Scientist: The site on this Burkholderiales carboxypeptidase regulatory-like domain-containing protein mixes greasy side chains, exposed backbone and charges. How can a binder cover the grease without stranding polar groups away from water?

The target is: MAPNRRGIRGLAGAMLAAGLLLGSAAQAQSESALPTVQKSGAVEYLSGGIGLDESTAIKSASRHWPLSLVFSVQAAGKAEFASDVKLEIRDAKGAVVLETTASGPFLLAKLAPGSYSLRASLAGKTLDRKVQVKAGSSARVELVWPAGTNQGQS

The starting minibinder, 93 residues long, is: MKAKEMLEIMKEIVDELKSSGEKLNGRIELMPYRNGNGKIKLYFKIEANGKSIELRAVIKSREELKKFLEEFKKEFEEFKKYFDDAILQLEVV

Predicted starting complex, target first:
């Protein structure tokens, strides 16, 4: 059954506003802004960055991660952040060490020092990059798809 | 949800804040982004008093995005009256 638009929305708005007002006594809920660290085999990684709190946390943490990736699509002005990028990282022997779909425009990966190949796909278009990971430093790679990659929206 | 539905919810929240008369310490943010299918999505968050409301909507075109942003900014002006520290965070191309 379709909900009654006026009645249900009025109640929903009231409940949402009441939730905001009632928070005064509770206090500082610690919201962990850094996305949950996940594993692919032995490689720890995280992805996210939709929303200011999460993107700020990832940017702040990135200096302590060996690899930091940012995904975007070139547009007529500034590039647009992209999510749901399919990422594959291979080591120097060609073995896949990370395979995941990035849940936001940022991804951090804890890779051992060495040479790696990145393959990232968005909307059927693939970008390839090589990166060196050095002990004690962070490699930053920006992956930018050409304009029109996600055609079908204007 | 649809962008129109998101705006309707925002208007209802503003109306409730008008009724209460209380000022909140918090922030409002809006972030457009592209998903894996190339669609423009909107992320909206109100955070106040240790609580948050998060909404996500789909935008069908840049024309709809422009219209949405014009309406959103009007609602934001009303929101500002009820927040001690309101920040509009837009990241659009």
């Amino acid at each position: 059954m379709a909900p009654n638009r006026r009645g249900i929305r009025g109640l929903a708005g009231a409940m949402l506003a009441a939730g905001l007002l009632l928070g005064s006594a509770a206090q500082a809920q610690s919201e962990s802004a850094l996305p949950t660290v996940q594993k692919s085999g032995a490689v720890e990684y995280l992805s996210g960055g939709i929303g200011l709190d999460e993107s700020t946390a990832i940017k702040s943490a990135s200096r302590h991660w060996p690899l930091s990736l940012v995904f975007s699509v070139q547009a007529a002005g500034k590039a647009e952040f992209a999510s749901d990028v399919k990422l594959e990282i291979r080591d120097a022997k060609g073995a896949v060490v990370l395979e995941t779909t990035a849940s936001g425009p940022f991804l951090l990966a804890k890779l051992a020092p060495g040479s790696y190949s990145l393959r990232a796909s968005l909307a059927g278009k693939t970008l390839d990059r090589k990166v060196q990971v050095k002990a004690g430093s962070s490699a930053r790679v920006e992956l930018v798809w050409p304009a029109g990659t996600n055609q079908g929206q204007s | 949800m649809k962008a129109k539905e998101m705006l309707e919810i925002m208007k209802e929240i503003v109306d409730e804040l008008k009724s209460s008369g209380e000022k909140l310490n918090g922030r409002i943010e809006l972030m457009p982004y592209r998903n894996g299918n190339g669609k423009i999505k909107l992320y909206f968050k109100i955070e106040a008093n240790g609580k948050s409301i998060e909404l996500r909507a789909v935008i069908k075109s840049r024309e709809e995005l422009k219209k949405f942003l014009e309406e959103f900014k009007k609602e934001f002006e009303e929101f500002k009256k009820y927040f001690d520290d309101a920040i509009l965070q837009l990241e659009v191309v």

Colleague: We can compare each trial with the parent, meaning the best design so far. All the structures and outcomes are computed, with no measured affinity behind them.

Scientist: Take phenylalanine in place of the binder's Tyr43, which rests on target Ile50 and Gly51, and histidine in place of Val93, which grazes target Lys78, Ala79 and Glu80. Would binding suffer?

Colleague: No, it is predicted to hold about steady, and the parent stays. Phe43 keeps the same partners, suggesting that the hydroxyl matters little, while His93 meets target Ala76.

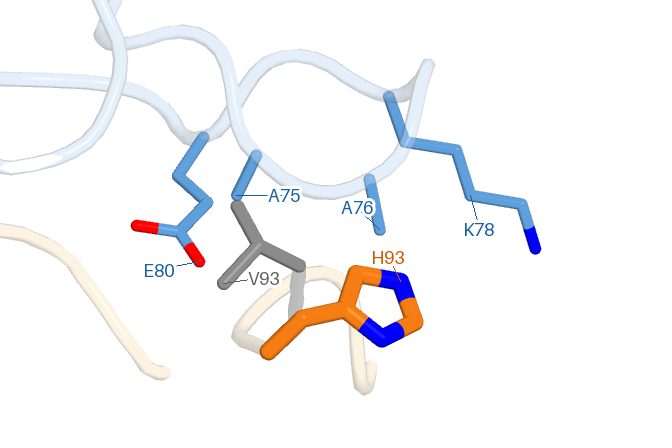
Histidine (orange) in place of Val93 (gray), with the old binder overlaid on the new pose and target Ala76, Lys78 and Glu80 in blue. Dashes in these pictures mark polar contacts in a single prediction; the text goes by what most predictions agree on, which may be fewer bonds.

Scientist: Glu5 forms a salt bridge with target Arg9, and Glu91 skims target Phe81. Is methionine in place of Glu5, with isoleucine in place of Glu91, worth synthesizing for tighter binding?

Colleague: Likely yes: predicted binding improves, making this the parent. Met5 has no stable contact, but Ile91 lies against target Gly51 and Leu52. Isoleucine suits strands and may bury that nonpolar patch, though neither swap is tested alone.

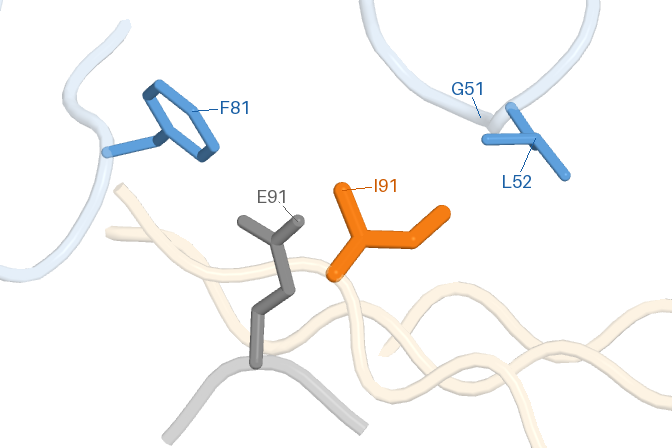
Isoleucine in place of Glu91, with target Gly51, Leu52 and Phe81.

Scientist: Glu12 touches target Gly10 and Gly13, while Met31 covers target Ile50 and Phe81. What do asparagine in place of Glu12 and glutamine in place of Met31 do to the complex's strength?

Colleague: They weaken it in the model. Asn12 only brushes target Gly10, and Gln31 hydrogen-bonds to the backbone of target Gly51. That bond may not repay the lost hydrophobic packing.

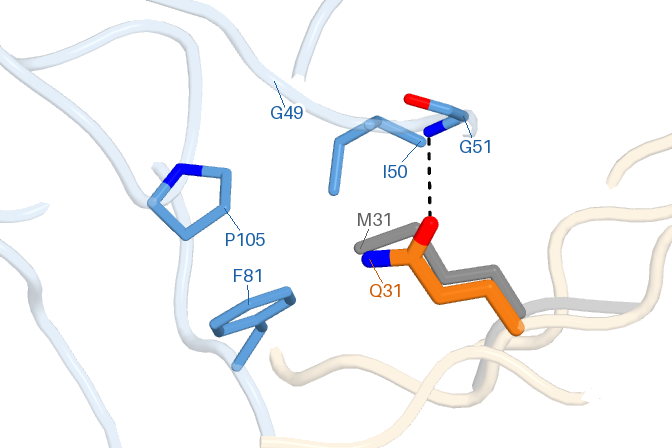
Glutamine in place of Met31, with target Ile50, Gly51 and Phe81.

Scientist: Asp15 has no stable contact; Glu29 touches target Leu52 and hydrogen-bonds to its backbone, near target Asp53. With glutamine in place of Asp15 and isoleucine in place of Glu29, is binding more or less avid?

Colleague: Far less, by prediction, with no reliable bound arrangement. Isoleucine's side chain cannot make that hydrogen bond, which may contribute.

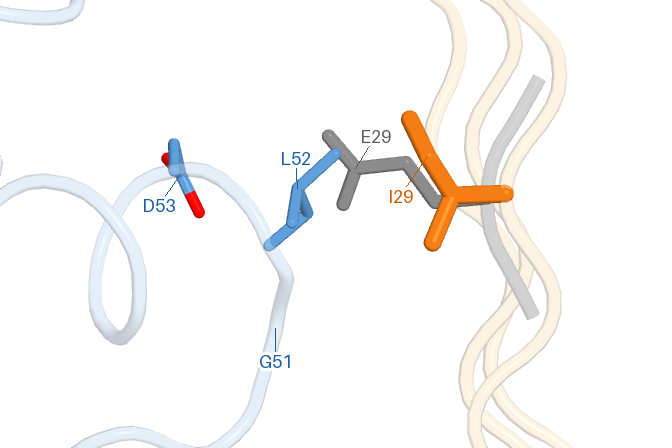
Isoleucine in place of Glu29, with target Gly51, Leu52 and Asp53.

Scientist: Glu47 sits near the similarly charged target Asp53, and Asn49 hydrogen-bonds to target Leu20's backbone. Would tyrosine in place of Glu47 and tryptophan in place of Asn49 make the binder stickier?

Colleague: No, it is predicted to be far less sticky, and its placement becomes uncertain. Two large rings might crowd this strand and loop.

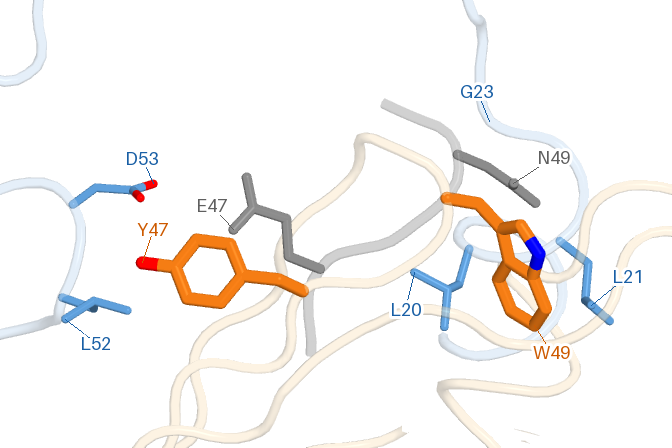
Tyrosine in place of Glu47 and tryptophan in place of Asn49, overlaid on the parent's pose, with target Leu20 and Asp53.

Scientist: Asn35 grazes target Ser83, Asp84 and Asn150; Ile53 touches target Leu16 and Leu20; Val93 covers target Ala79 through Phe81. Would binding suffer with phenylalanine in place of Asn35, valine in place of Ile53 and tyrosine in place of Val93?

Colleague: Yes, predicted binding suffers. Phe35 meets target Asp84 and Val53 keeps its partners, but Tyr93 only skims target Glu80, and binder Arg34 loses a hydrogen bond to target Ser83. Tyrosine may be too bulky here, though any of the swaps could be responsible.

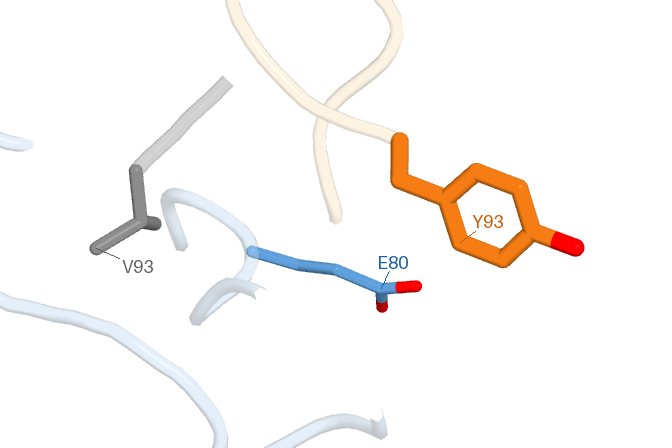
Tyrosine in place of Val93, with the old binder overlaid on the new pose beside target Glu80.

Scientist: Glu12 touches target Gly10 and Gly13, and Glu16 touches target Ala17. Is glutamine in place of Glu12, with serine in place of Glu16, worth making?

Colleague: Probably not; computed binding looks unchanged. The binder shifts, with Gln12 against target Gly10 and Ala14 and Ser16 hardly engaged. Packing on target Leu20 and Leu21 is lost elsewhere, suggesting those contacts add little.

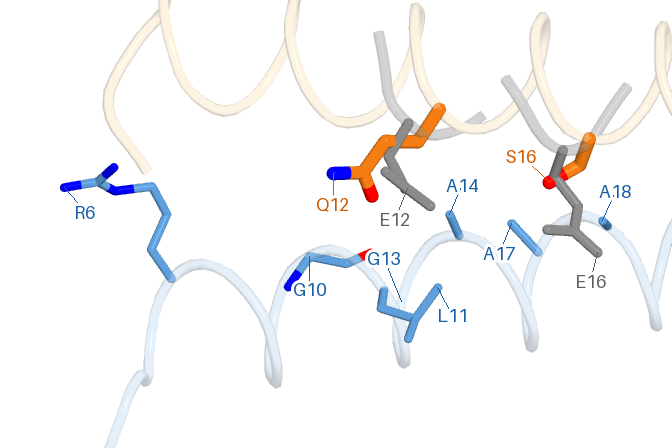
Glutamine in place of Glu12 and serine in place of Glu16, with target Gly10, Ala14 and Ala17.

Scientist: What happens to the complex's strength with asparagine in place of both that same Glu12 and Ser52, which grazes target Leu20?

Colleague: Nothing notable is predicted. Asn12 brushes target Arg9, and Asn52 has no stable partner. Since Asn12 is tolerated here, Gln31 becomes the likelier cause of the earlier decline.

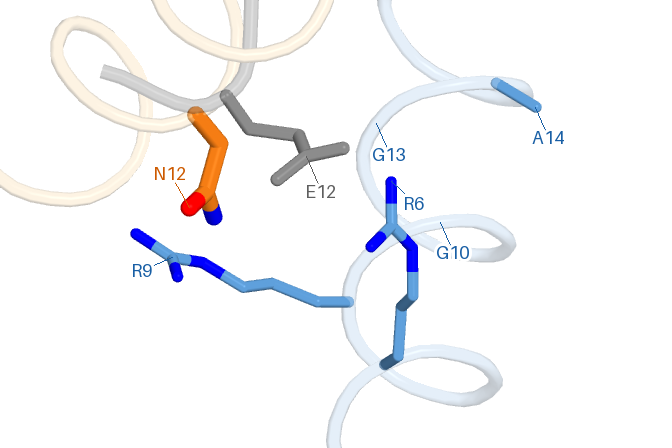
Asparagine in place of Glu12, with target Arg9, Gly10 and Gly13.

Scientist: Met31 and Tyr33 both cover target Ile50 and Phe81, with Tyr33 also reaching target Ser83. With serine in place of Met31 and isoleucine in place of Tyr33, is binding more or less avid?

Colleague: Far less, it seems; the model finds no convincing complex. The smaller side chains probably leave that hydrophobic patch poorly covered.

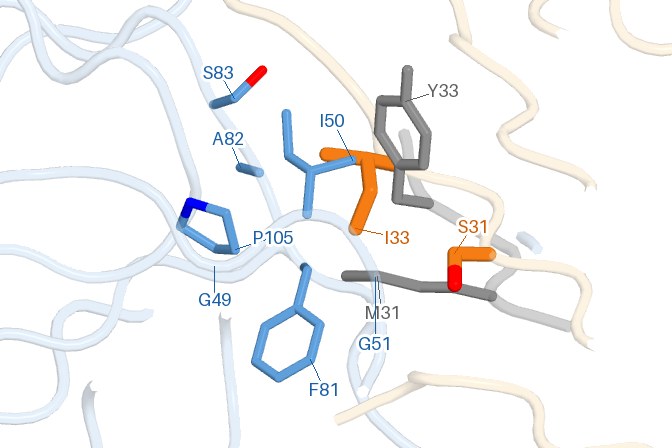
Serine in place of Met31 and isoleucine in place of Tyr33, with target Ile50, Phe81 and Ser83.

Scientist: Gln89 rests on target Leu52, and Val92 on target Lys78. Is glutamate in place of each likely to make the binder stickier?

Colleague: Yes, stickier by prediction, and this becomes the parent. Glu89 still touches target Leu52, while Glu92 adds a salt bridge to target Lys78. That charge pairing plausibly helps, although the swaps come together and the pose also moves.

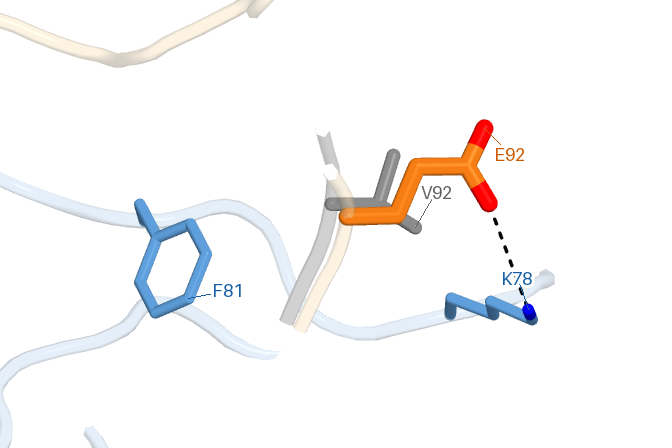
Glutamate in place of Val92, with target Lys78 and Phe81.

Scientist: Now Glu12 touches target Ala14 and Met15, Ile53 touches target Ala17 and Leu21, and Phe68 has no stable contact. Would binding suffer with lysine in place of Glu12, glutamate in place of Ile53 and tyrosine in place of Phe68?

Colleague: No, predicted binding actually improves, so all three carry forward. The binder repositions, with Glu53 against target Leu20 and Leu21 and neither Lys12 nor Tyr68 steadily engaged. These contacts don't explain the gain.

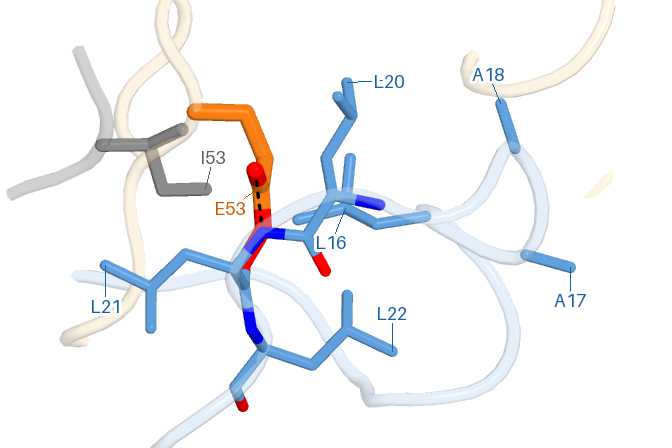
Glutamate in place of Ile53, with target Ala17, Leu20 and Leu21.

Scientist: Tyr33 covers target Ile50, Phe81 and Ser83, while Ile59 lacks a target partner. Is isoleucine in place of Tyr33, with tyrosine in place of Ile59, worth synthesizing?

Colleague: No, it is expected to bind worse. Ile33 additionally reaches target Ala82 and Pro105, but the pose shifts, and binder Arg34 and Gly36 lose backbone hydrogen bonds to target Ser83. The ring at 33 may help keep those backbones aligned.

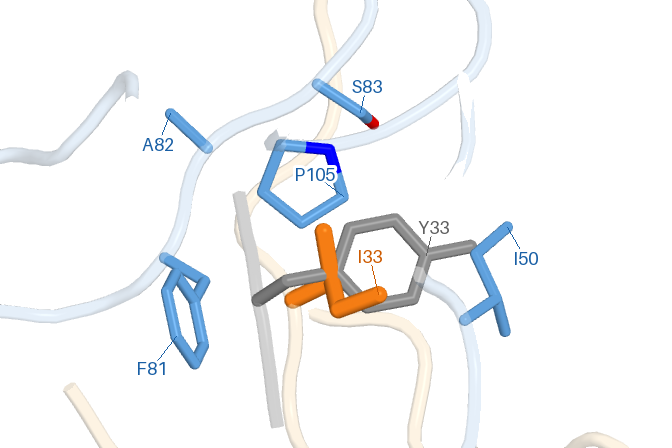
Isoleucine in place of Tyr33, with target Ile50, Phe81, Ser83 and Pro105.

Scientist: Lys39 makes no lasting contact, and Glu53 touches target Leu20 and Leu21. What do serine in place of Lys39 and leucine in place of Glu53 do to the complex?

Colleague: They weaken it greatly in the model. Ser39 grazes target Asn150, Leu53 meets target Met15 and Ala26, and binder Met31 leaves target Ile50 and Phe81. The altered pose may trade central packing for less useful contacts.

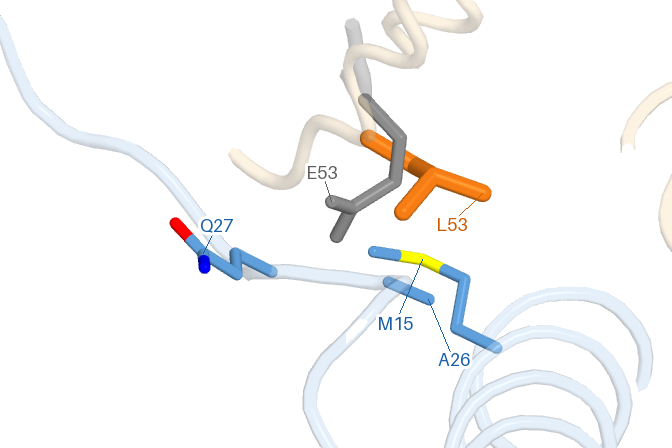
Leucine in place of Glu53, with the old binder overlaid on the new pose beside target Met15 and Ala26.

Scientist: Asn37 skims target Ala123, Asn150 and Gln153; Lys60 has no stable contact. With tryptophan in place of Asn37 and threonine in place of Lys60, is binding more or less avid?

Colleague: Much less, by prediction, with no trustworthy pose. Tryptophan might distort the loop where binder Gly36 bonds to the target, but that is conjecture.

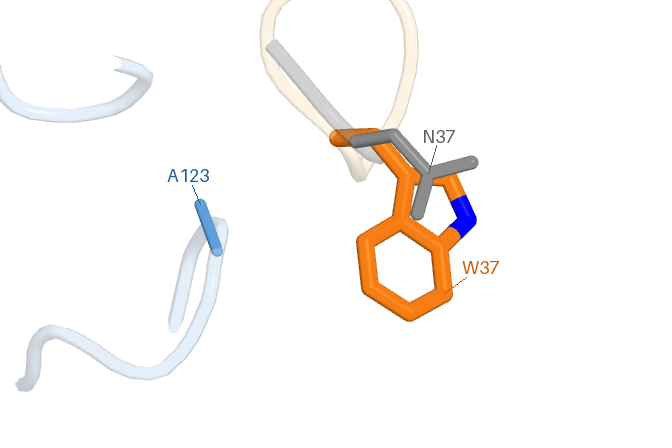
Tryptophan in place of Asn37, with target Ala123.

Scientist: Ala48 lacks a target partner, Ile91 covers target Gly51 and Leu52, and Glu92 pairs with target Lys78. Would glutamate in place of Ala48, valine in place of Ile91 and lysine in place of Glu92 make it stickier?

Colleague: No, far less sticky in the model, with no dependable placement. Lys92 could repel target Lys78, valine offers less surface, and Glu48 might disturb the fold; their effects can't be separated.

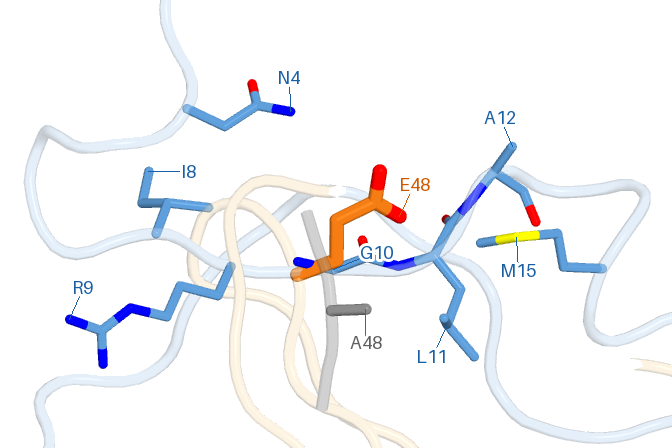
Glutamate in place of Ala48, overlaid on the parent's pose, with target Ile8, Leu11 and Met15.

Scientist: Asn35 brushes target Ser83, Asp84 and Leu122; Arg62 touches target Ala75 and forms a salt bridge with target Glu80. Would binding suffer with aspartate in place of Asn35 and glutamate in place of Arg62?

Colleague: No, it is predicted to improve, giving a new parent. The pose shifts, Asp35 keeps the same light contacts, and Glu62 sits near target Glu80. Exchanging a salt bridge for like charges would normally hurt, so the contacts leave this unexplained.

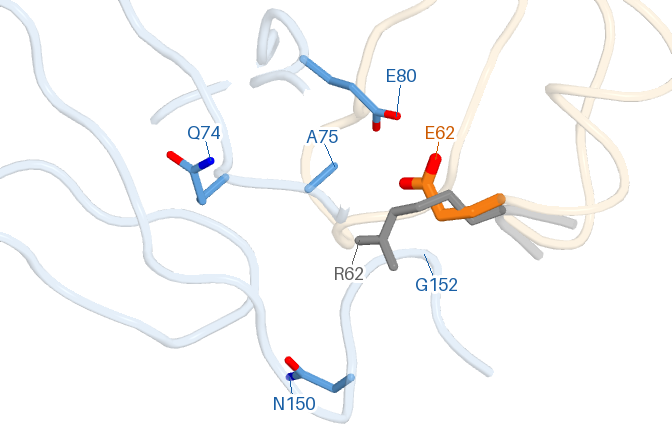
Glutamate in place of Arg62, with target Ala75 and Glu80.

Scientist: Asn25 has no stable contact, and Val93 covers target Ala79 through Phe81. Is glutamate in place of Asn25, with alanine in place of Val93, worth making?

Colleague: Probably not; modelled binding looks unchanged. Glu25 stays unengaged, and Ala93 keeps the same partners despite a shifted pose, so a small side chain seems sufficient.

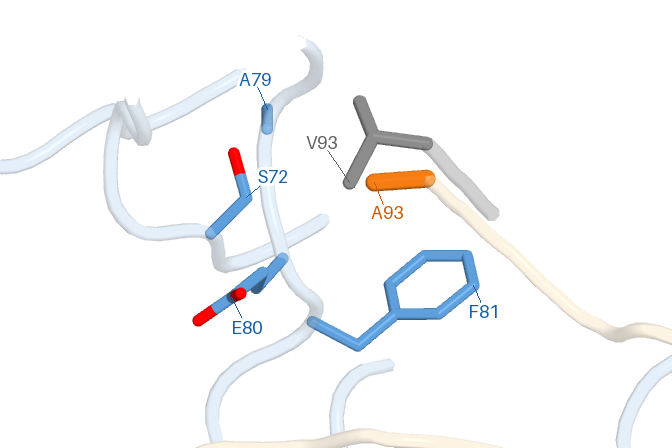
Alanine in place of Val93, with target Ala79, Glu80 and Phe81.

Scientist: Glu29 hydrogen-bonds to target Leu52's backbone, and Gly36 uses its own backbone to bond with target Asp84 and Ala123. What do proline in place of Glu29 and alanine in place of Gly36 do to the complex's strength?

Colleague: They are predicted to weaken it. The binder shifts; Pro29 and Ala36 touch target Leu52 and Asp84 respectively but lose those hydrogen bonds, while the bond to target Ala123 survives. Those losses, or proline's poor fit in strands, may be the reason.

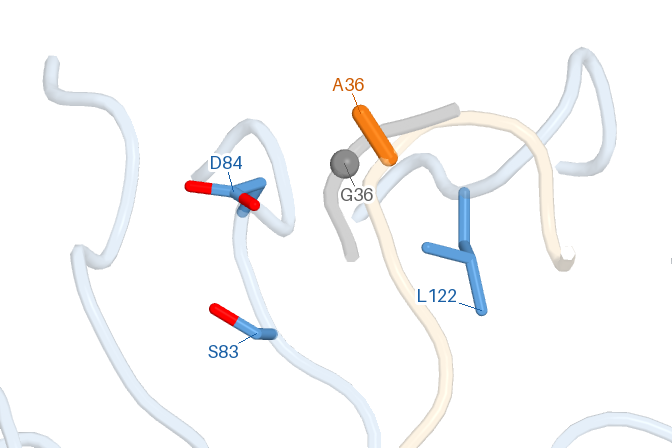
Alanine in place of Gly36, with target Ser83, Asp84 and Leu122.

Scientist: Which design is best overall?

Colleague: The one carrying Met5, Lys12, Asp35, Glu53, Glu62, Tyr68, Glu89, Ile91 and Glu92. It is predicted to bind far better than the start, with a confidently modelled interface.

Its sequence is: MKAKMMLEIMKKIVDELKSSGEKLNGRIELMPYRDGNGKIKLYFKIEANGKSEELRAVIKSEEELKKYLEEFKKEFEEFKKYFDDAILELIEV

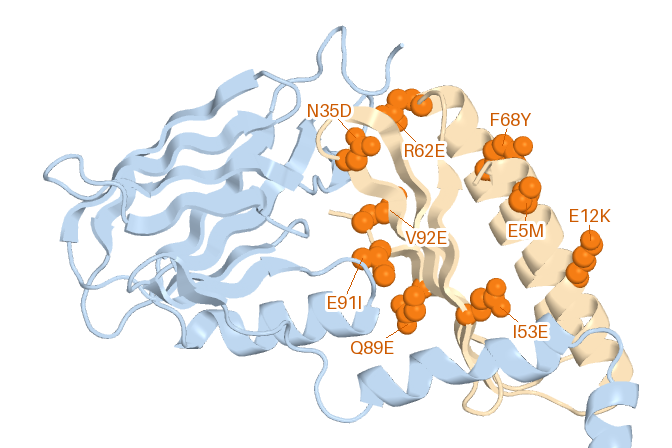
The final complex, with the target pale blue, the binder pale orange and side chains that differ from the start as orange spheres.

Scientist: So what does this target want from a binder?

Colleague: The predictions favor large hydrophobic side chains, Met31 and Tyr33, over target Ile50 and Phe81, with an aromatic ring at binder position 43. Around them they favor polar anchors: Glu29 bonding to target Leu52's backbone, Arg34 pairing backbones with target Phe81 and Ser83, and Gly36 with target Ala123. Arg34 and Lys45 also keep salt bridges to target Glu80 and Asp53, though neither is varied.

At the binder's tail, they favor nonpolar Ile91 against target Leu52, an acid at 92 facing target Lys78, and a small residue at 93. Contacts from the binder's first helix look dispensable. Bearing in mind that the swaps come in groups, the predictions discourage polar residues at 31, losing the ring at 33, removing the hydrogen bond at 29, bulky rings at 37 or 49, and a positive charge at 92.